Student: What is the target, and where does the binder sit on it?

Tutor: It is an acetyltransferase domain-containing protein, possibly just one domain of it. A helical minibinder of 93 residues lies against a patch of helices and nearby loops.

Student: Here are the sequences.

Target: MEKVLTFRPVTVAEVFGAPDADTLISEYMAESGNPFLPQKPNVEYYRKAEESGAFHVIGAFSGERLVGFGSFVLTVIPHYSTVTASVESVFLLKEFRRGAAGFRLINAISQAAKDAGASGIYWGCRSGSRLETLFERVPRFTRMNTVFYEALA

Starting binder: HDIKLSKEQQEKVREQIAILKKYVKRSDDEKANMFLEMQIDLFEEALEDNGKITETEQDEMKTIASVLLTLLPDNPEVVKVVNKMMDVVKAAQ

In silico complex, binder last:
């Protein structure tokens, strides 16, 4: 029973104020961070983006414990006059990355973006990852872009 | 809408899960095993919830089954097990 995850919208304050927040954020940053950038999240930026309605967070819970999250930014694409979501993060603590938990988190993020008015959602992942395999095989996802990073300093 | 598996339906699902778990242990097909483990987990969570399967969970199960059928066309025994599990869900609808 306690291994079954539930998913619901959360605030930035809930994520950073959770009992395990230090571990959760630290493991996320260590695993997902760009190695060319300082790993110091700008909490005030996230809070302001959330207040404006542009930034949304979905929490993954084992009972009352926050064990993962997903987040997205709503954007308007002027050329197409549409609202889309761009996923900022998808993360679960390692001990909760079993079975369908990741797939269910992704589905919860998609539903939340749809509920927030997005007609489409952009996902990113590292090449060769389990997440890439999911996006390649599940039919509703379409591969569209490749992203490159260039350091300017 | 949500459905609920009978005790008999739950037992059929348990039998199929056991077969899939044996296959996953012997198989080196990492991609198929990933989706098999996802399907096993979805059904085990339903069994832990006394056979309750929400509409969302039914869609998840259907999606993963469709992926497995494309990944395992030359494994009739495993395909049969996946189809039996989905037949149980359909019968409860």
């Amino acid at each position: 029973m306690e291994k079954v995850l539930t998913f619901r919208p959360v605030t930035v304050a809930e994520v950073f104020g959770a009992p395990d927040a230090d571990t959760l954020i630290s493991e996320y940053m260590a695993e997902s961070g760009n190695p060319f950038l300082p790993q110091k999240p700008n909490v005030e930026y996230y809070r302001k983006a959330e207040e404006s309605g542009a930034f949304h967070v979905i929490g993954a819970f084992s009972g009352e414990r926050l064990v993962g999250f997903g987040s997205f930014v709503l954007t308007v694409i002027p050329h197409y006059s549409t609202v889309t979501a761009s996923v900022e993060s998808v993360f679960l603590l390692k001990e909760f990355r079993r079975g369908a938990a990741g797939f269910r988190l992704i589905n919860a993020i998609s539903q939340a973006a749809k509920d927030a008015g997005a007609s489409g959602i952009y996902w990113g992942c590292r090449s060769g990852s389990r997440l890439e395999t999911l996006f390649e095989r599940v039919p509703r996802f379409t591969r569209m872009n490749t992203v490159f990073y260039e350091a300017l300093a | 809408h949500d459905i609920k598996l009978s005790k008999e339906q739950q037992e059929k699902v348990r039998e199929q899960i056991a077969i899939l778990k044996k296959y996953v242990k012997r198989s080196d097909d990492e991609k198929a095993n990933m989706f098999l483990e996802m399907q096993i987990d979805l059904f085990e969570e339903a069994l832990e919830d006394n056979g309750k399967i929400t509409e969302t969970e039914q869609d998840e199960m259907k999606t993963i089954a469709s992926v497995l059928l494309t990944l395992l066309p030359d494994n009739p025994e495993v395909v049969k097990v996946v189809n039996k599990m989905m037949d149980v869900v359909k019968a409860a609808q």

Which residues meet?

Tutor: The binder's second and third helices face the target's stretches from R98 to N107 and R130 to P139, plus V4. All structures and binding outcomes here are computational estimates, with nothing measured.

Student: The first design has E45->D in binder helix 2 and E60->S in helix 3. How does it fare?

Tutor: It performs about like the start in silico, so the start remains the current lead. D45 keeps the salt bridge to the target's R104. S60 gives up its own but still touches F103 and hydrogen-bonds to N107, while the binder's T63 loses F103. The salt bridge from position 60 seems dispensable in this pairing.

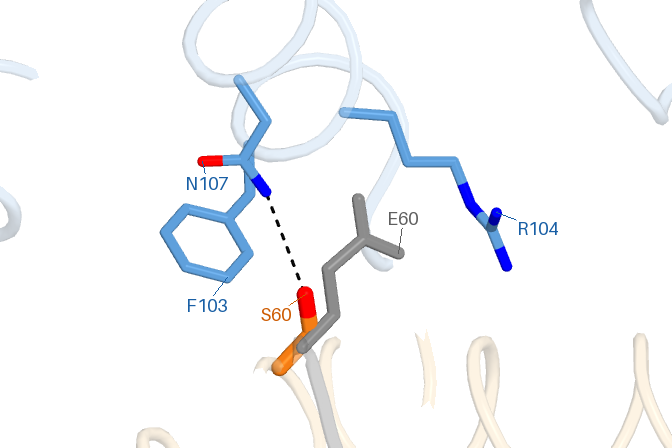
E60->S near the target's F103, R104 and N107, with the old side chain gray, the new one orange and target residues blue. Only one of the repeated predictions is pictured each time, with dashes for its possible hydrogen bonds; the text follows the consensus of the predictions, so the two can differ.

Student: What about F35->M, in helix 2?

Tutor: That is expected to be a weaker binder. F35 rests against the target's T133 and R137, whereas methionine only grazes L134, which the binder's M38 now also reaches. A flat ring probably covers that surface better than a flexible chain.

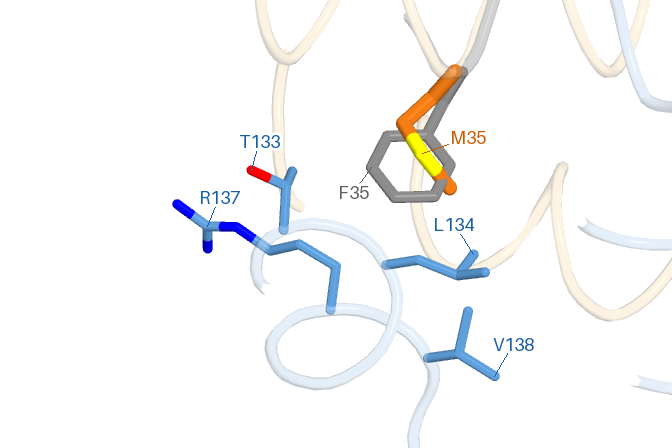
F35->M with the target's T133, L134, R137 and V138.

Student: And I64->M with V67->W, both in helix 3?

Tutor: The design underperforms badly in silico. In the current lead, I64 meets the target's F103, and V67 meets R137 and V138. The variant cannot be placed reliably, so its contacts are unknown. Crowding is plausible, but neither swap can be singled out.

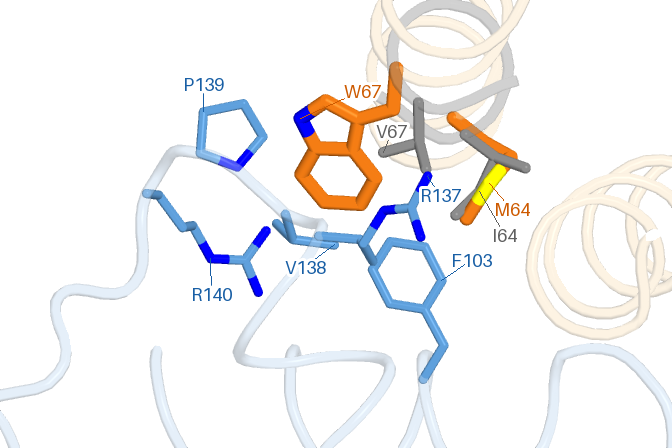
V67->W and I64->M near the target's F103, R137, V138 and P139.

Student: Next comes I53->A in a loop, with L71->M in helix 3.

Tutor: This outperforms the start in silico and becomes the current lead, carrying both swaps forward. Position 53 has no consistent target contact either way, and M71 lies against the target's R137 as leucine does. Elsewhere, the binder's F35 gains L134, and its K31 no longer sits near the like charge of R137. Better packing and less repulsion may explain the gain, though we can't assign it to one swap.

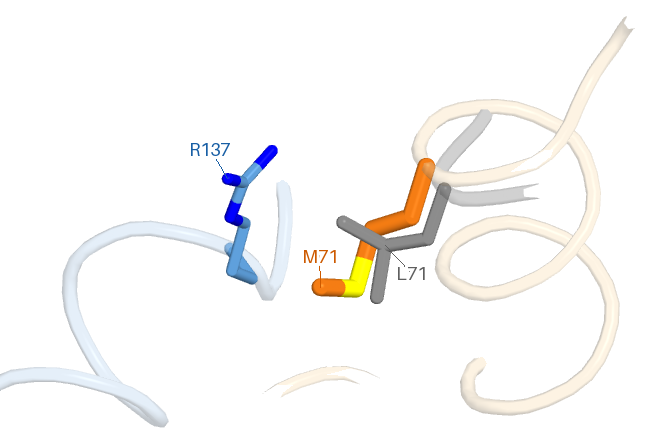
L71->M beside the target's R137.

Student: What does E48->L do in helix 2?

Tutor: It is expected to be a much weaker binder than the current lead. E48 touches the target's M1, and with leucine no trustworthy binding arrangement emerges. Leucine beside methionine sounds chemically reasonable, so the contacts leave this unexplained.

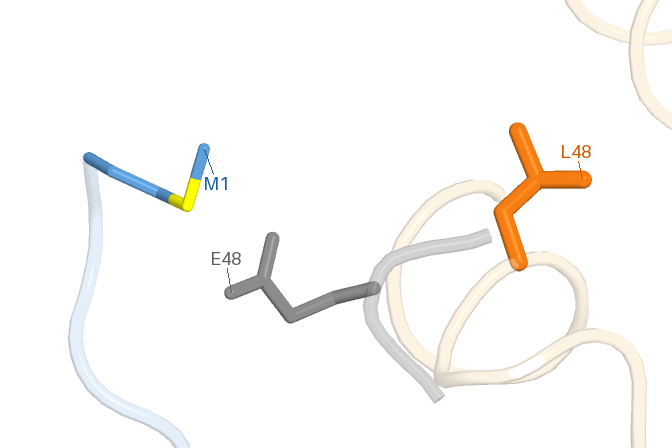
E48->L near the target's M1, with the variant laid onto the earlier design's pose.

Student: How about E57->T, in helix 3?

Tutor: Predicted binding hardly moves, and the current lead stays. A salt bridge with the target's R104 becomes a hydrogen bond to it, suggesting that a neutral polar group serves about as well.

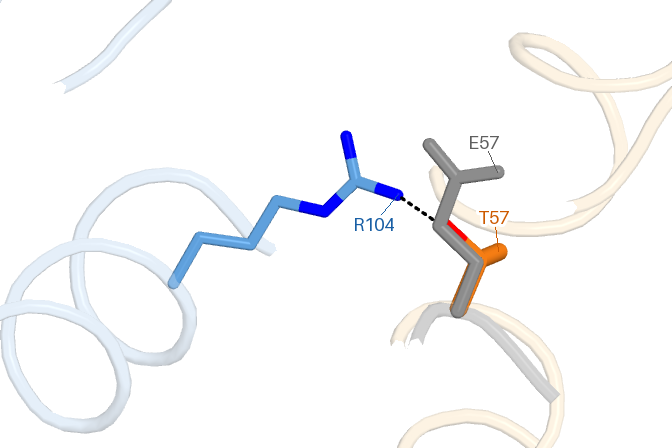
E57->T beside the target's R104.

Student: What happens with I64->H?

Tutor: In silico, it underperforms by a wide margin. Isoleucine offers the target's F103 a nonpolar partner, while the histidine design finds no dependable placement. A polar ring probably suits this hydrophobic spot poorly.

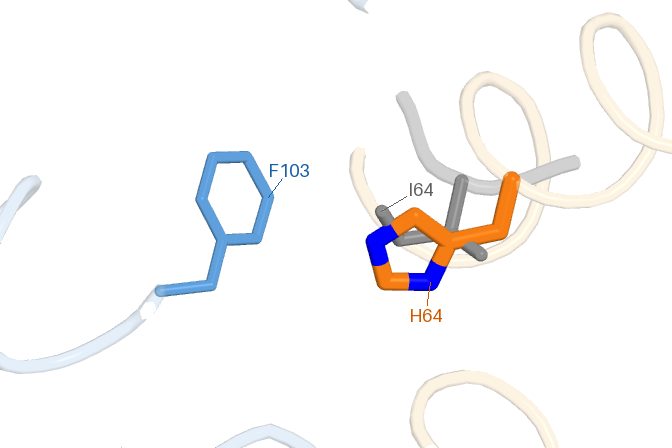
I64->H beside the target's F103.

Student: And K22->D, in helix 1?

Tutor: The design ties with the current lead in silico and is not kept. Neither side chain steadily contacts the target, which may be why reversing the charge matters so little.

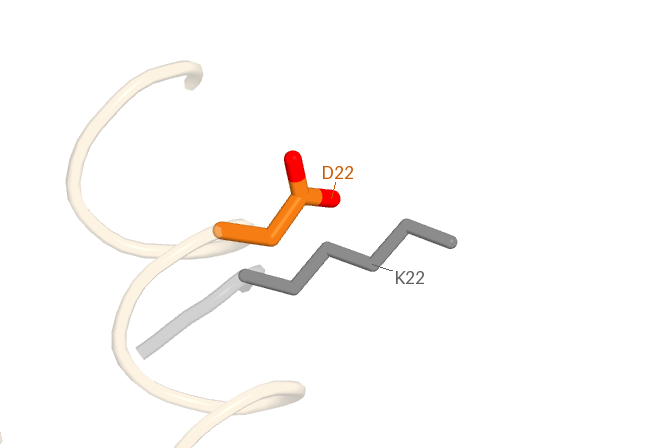
K22->D, with no target residue close enough to be drawn.

Student: Suppose M38->F in helix 2 comes with I64->W.

Tutor: We get what is expected to be a weaker binder. M38 spans the target's G99, A100 and F103, but F38 keeps only G99. W64 reaches A100 and V138 as well as F103, and the binder shifts. Its D41 moves a backbone hydrogen bond from A100 to G99, L42 loses A100, and E45 loses V4, although E60 gains packing with R104. Together, the larger rings seem to push the binder out of its fit.

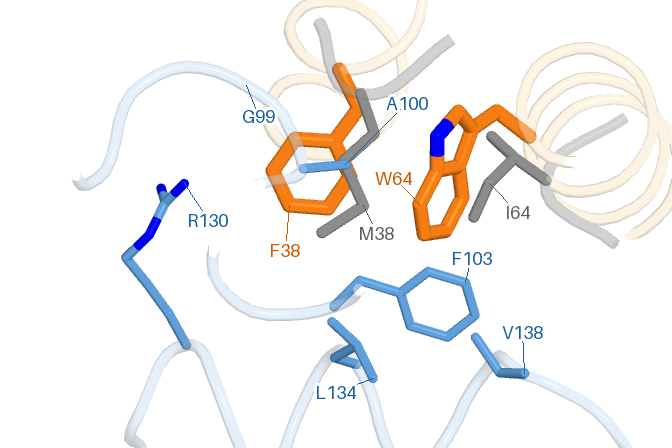
M38->F and I64->W among the target's G99, A100, F103, L134 and V138.

Student: What about M34->D, in helix 2?

Tutor: It comes out level in silico, leaving the current lead in place. Methionine lies along the target's R130, T133 and L134, and aspartate replaces that with a salt bridge to R130. The charge pairing may offset the lost packing.

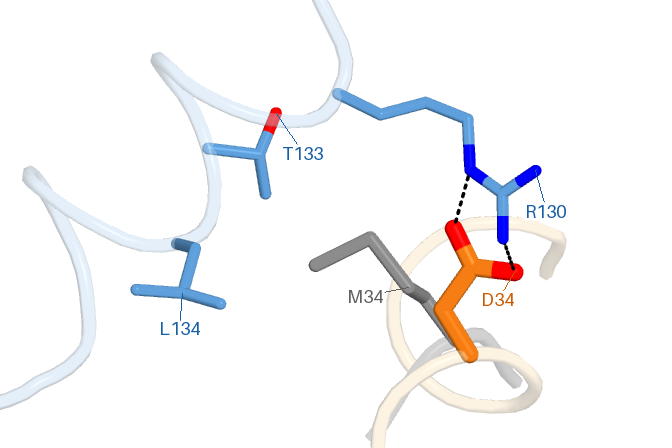
M34->D with the target's R130, T133 and L134.

Student: And M38->H?

Tutor: A far weaker binder is expected. Methionine fits against the target's G99, A100 and F103, whereas the histidine design has no credible docked position. Like the design containing F38, this suggests that a flexible nonpolar chain suits the spot better than a rigid ring.

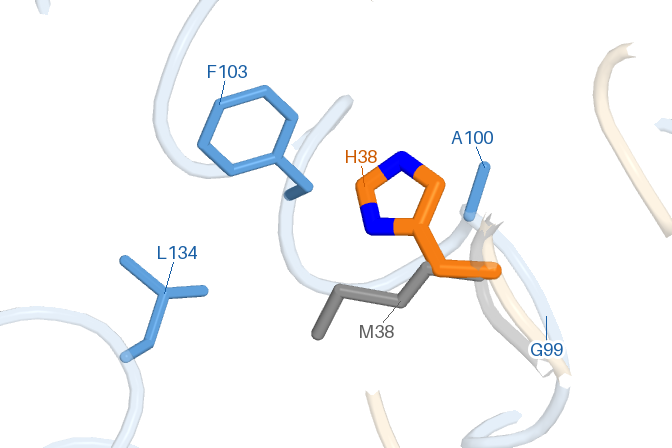
M38->H near the target's G99, A100, F103 and L134.

Student: How does E45->I do?

Tutor: It greatly outperforms the current lead in silico and takes its place. Glutamate touches the target's V4 and forms a salt bridge with R104. Isoleucine loses the bridge but nestles against both residues. Arginine has a hydrocarbon stretch beneath its charged tip, and covering that and V4 with a nonpolar group is probably worth more than the charge pair. D45 also touches both, but it stays charged, and its design shows no gain.

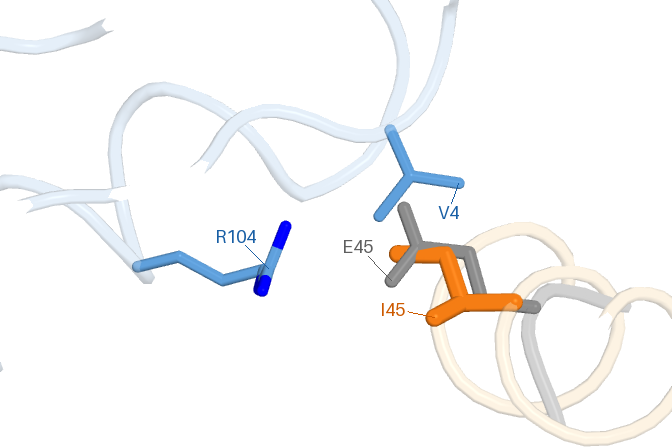
E45->I between the target's V4 and R104.

Student: What of K31->D, in helix 2?

Tutor: Expected binding is essentially unchanged, so the swap is dropped. Both side chains touch the target's T133, and aspartate forms no salt bridge with nearby R137. Charge here seems to matter little in this design.

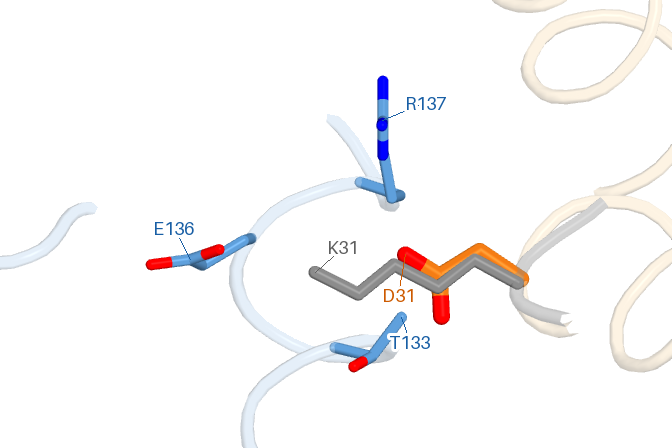
K31->D near the target's T133, E136 and R137.

Student: Then V81->A with K90->R, both in helix 4?

Tutor: The pair matches the current lead in silico without displacing it. Neither position makes lasting contact with the target, before or after.

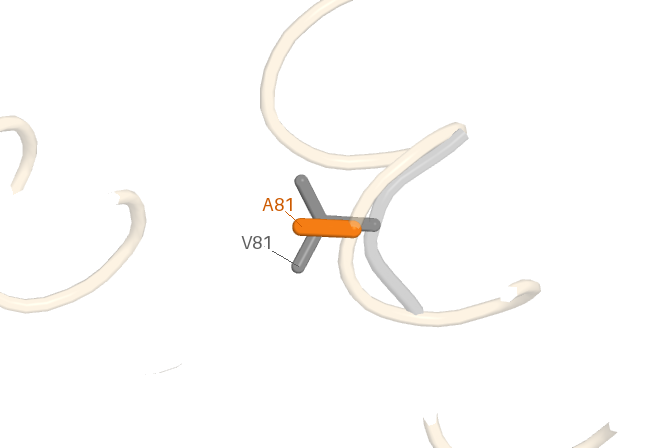
V81->A, with no target residue close enough to be drawn.

Student: What if E48->L is paired with T70->K in helix 3?

Tutor: Predicted binding is about the same, and neither swap is kept. E48 only brushes the target's V4, while L48 rests on M1. K70 just reaches P139, where threonine has no steady contact. The earlier large penalty for L48 is absent, but both I45 and K70 are new since then, so we can't say which makes the difference.

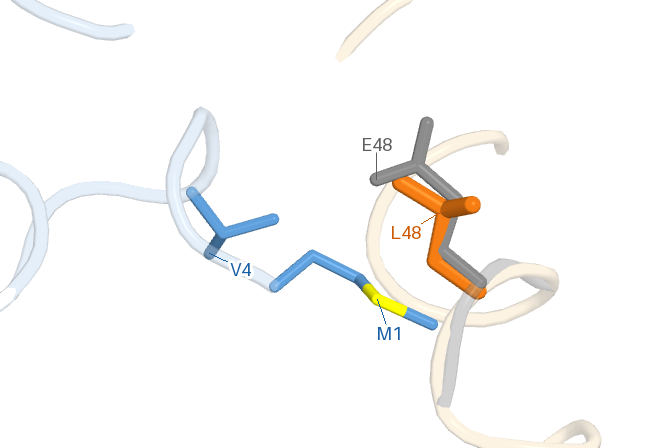
E48->L near the target's M1 and V4.

Student: And K31->Q with I45->P?

Tutor: That design underperforms in silico. Q31 keeps the target's T133 and adds a hydrogen bond to R137. P45 keeps V4 but loses R104, and the binder's F35 loses L134. Proline is the likelier cause, since it tends to disrupt helices and position 31 tolerates aspartate, but the swaps aren't separated.

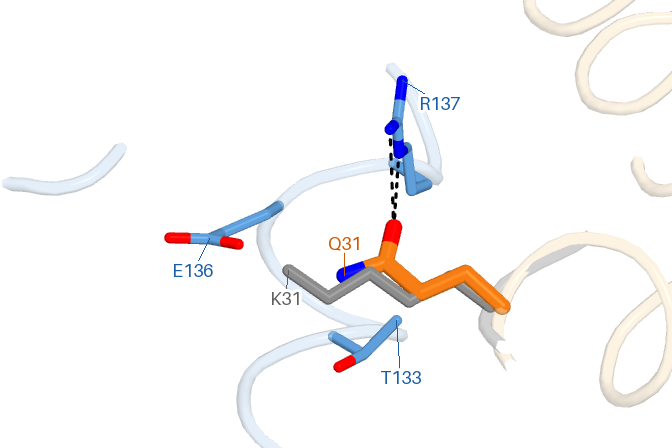
K31->Q near the target's T133, E136 and R137.

Student: Which design is best overall?

Tutor: The one carrying I53->A, L71->M and E45->I. It is expected to be a much stronger binder than the start, and its interface is predicted with confidence.

Final binder: HDIKLSKEQQEKVREQIAILKKYVKRSDDEKANMFLEMQIDLFEIALEDNGKATETEQDEMKTIASVLLTMLPDNPEVVKVVNKMMDVVKAAQ

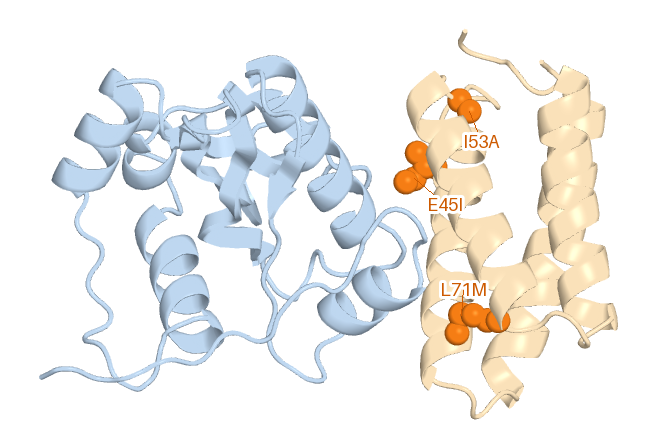
The whole final complex, with the target pale blue, the binder pale orange and side chains that differ from the start as orange spheres.

Student: So what does this target want from a binder?

Tutor: The predictions favor a largely nonpolar face on helices 2 and 3. That means flexible M38 against the target's A100 and F103, aliphatic I64 against F103, and aromatic F35 across T133, L134 and R137. The clearest gain from a single swap comes from branched, nonpolar I45 against V4 and R104.

Around these, the binder's L42, T63, V67 and M71 add packing, while D41 hydrogen-bonds to the target's A100 backbone and E60 to N107. Binder positions 31, 34 and 57 accept changes in charge with little predicted effect, and leucine at 48 depends on its context.

The predictions disfavor histidine at 38 or 64 and methionine at 35. They also warn against large rings at 38 and 64, tryptophan at 67 and proline at 45, though that evidence comes only from paired swaps.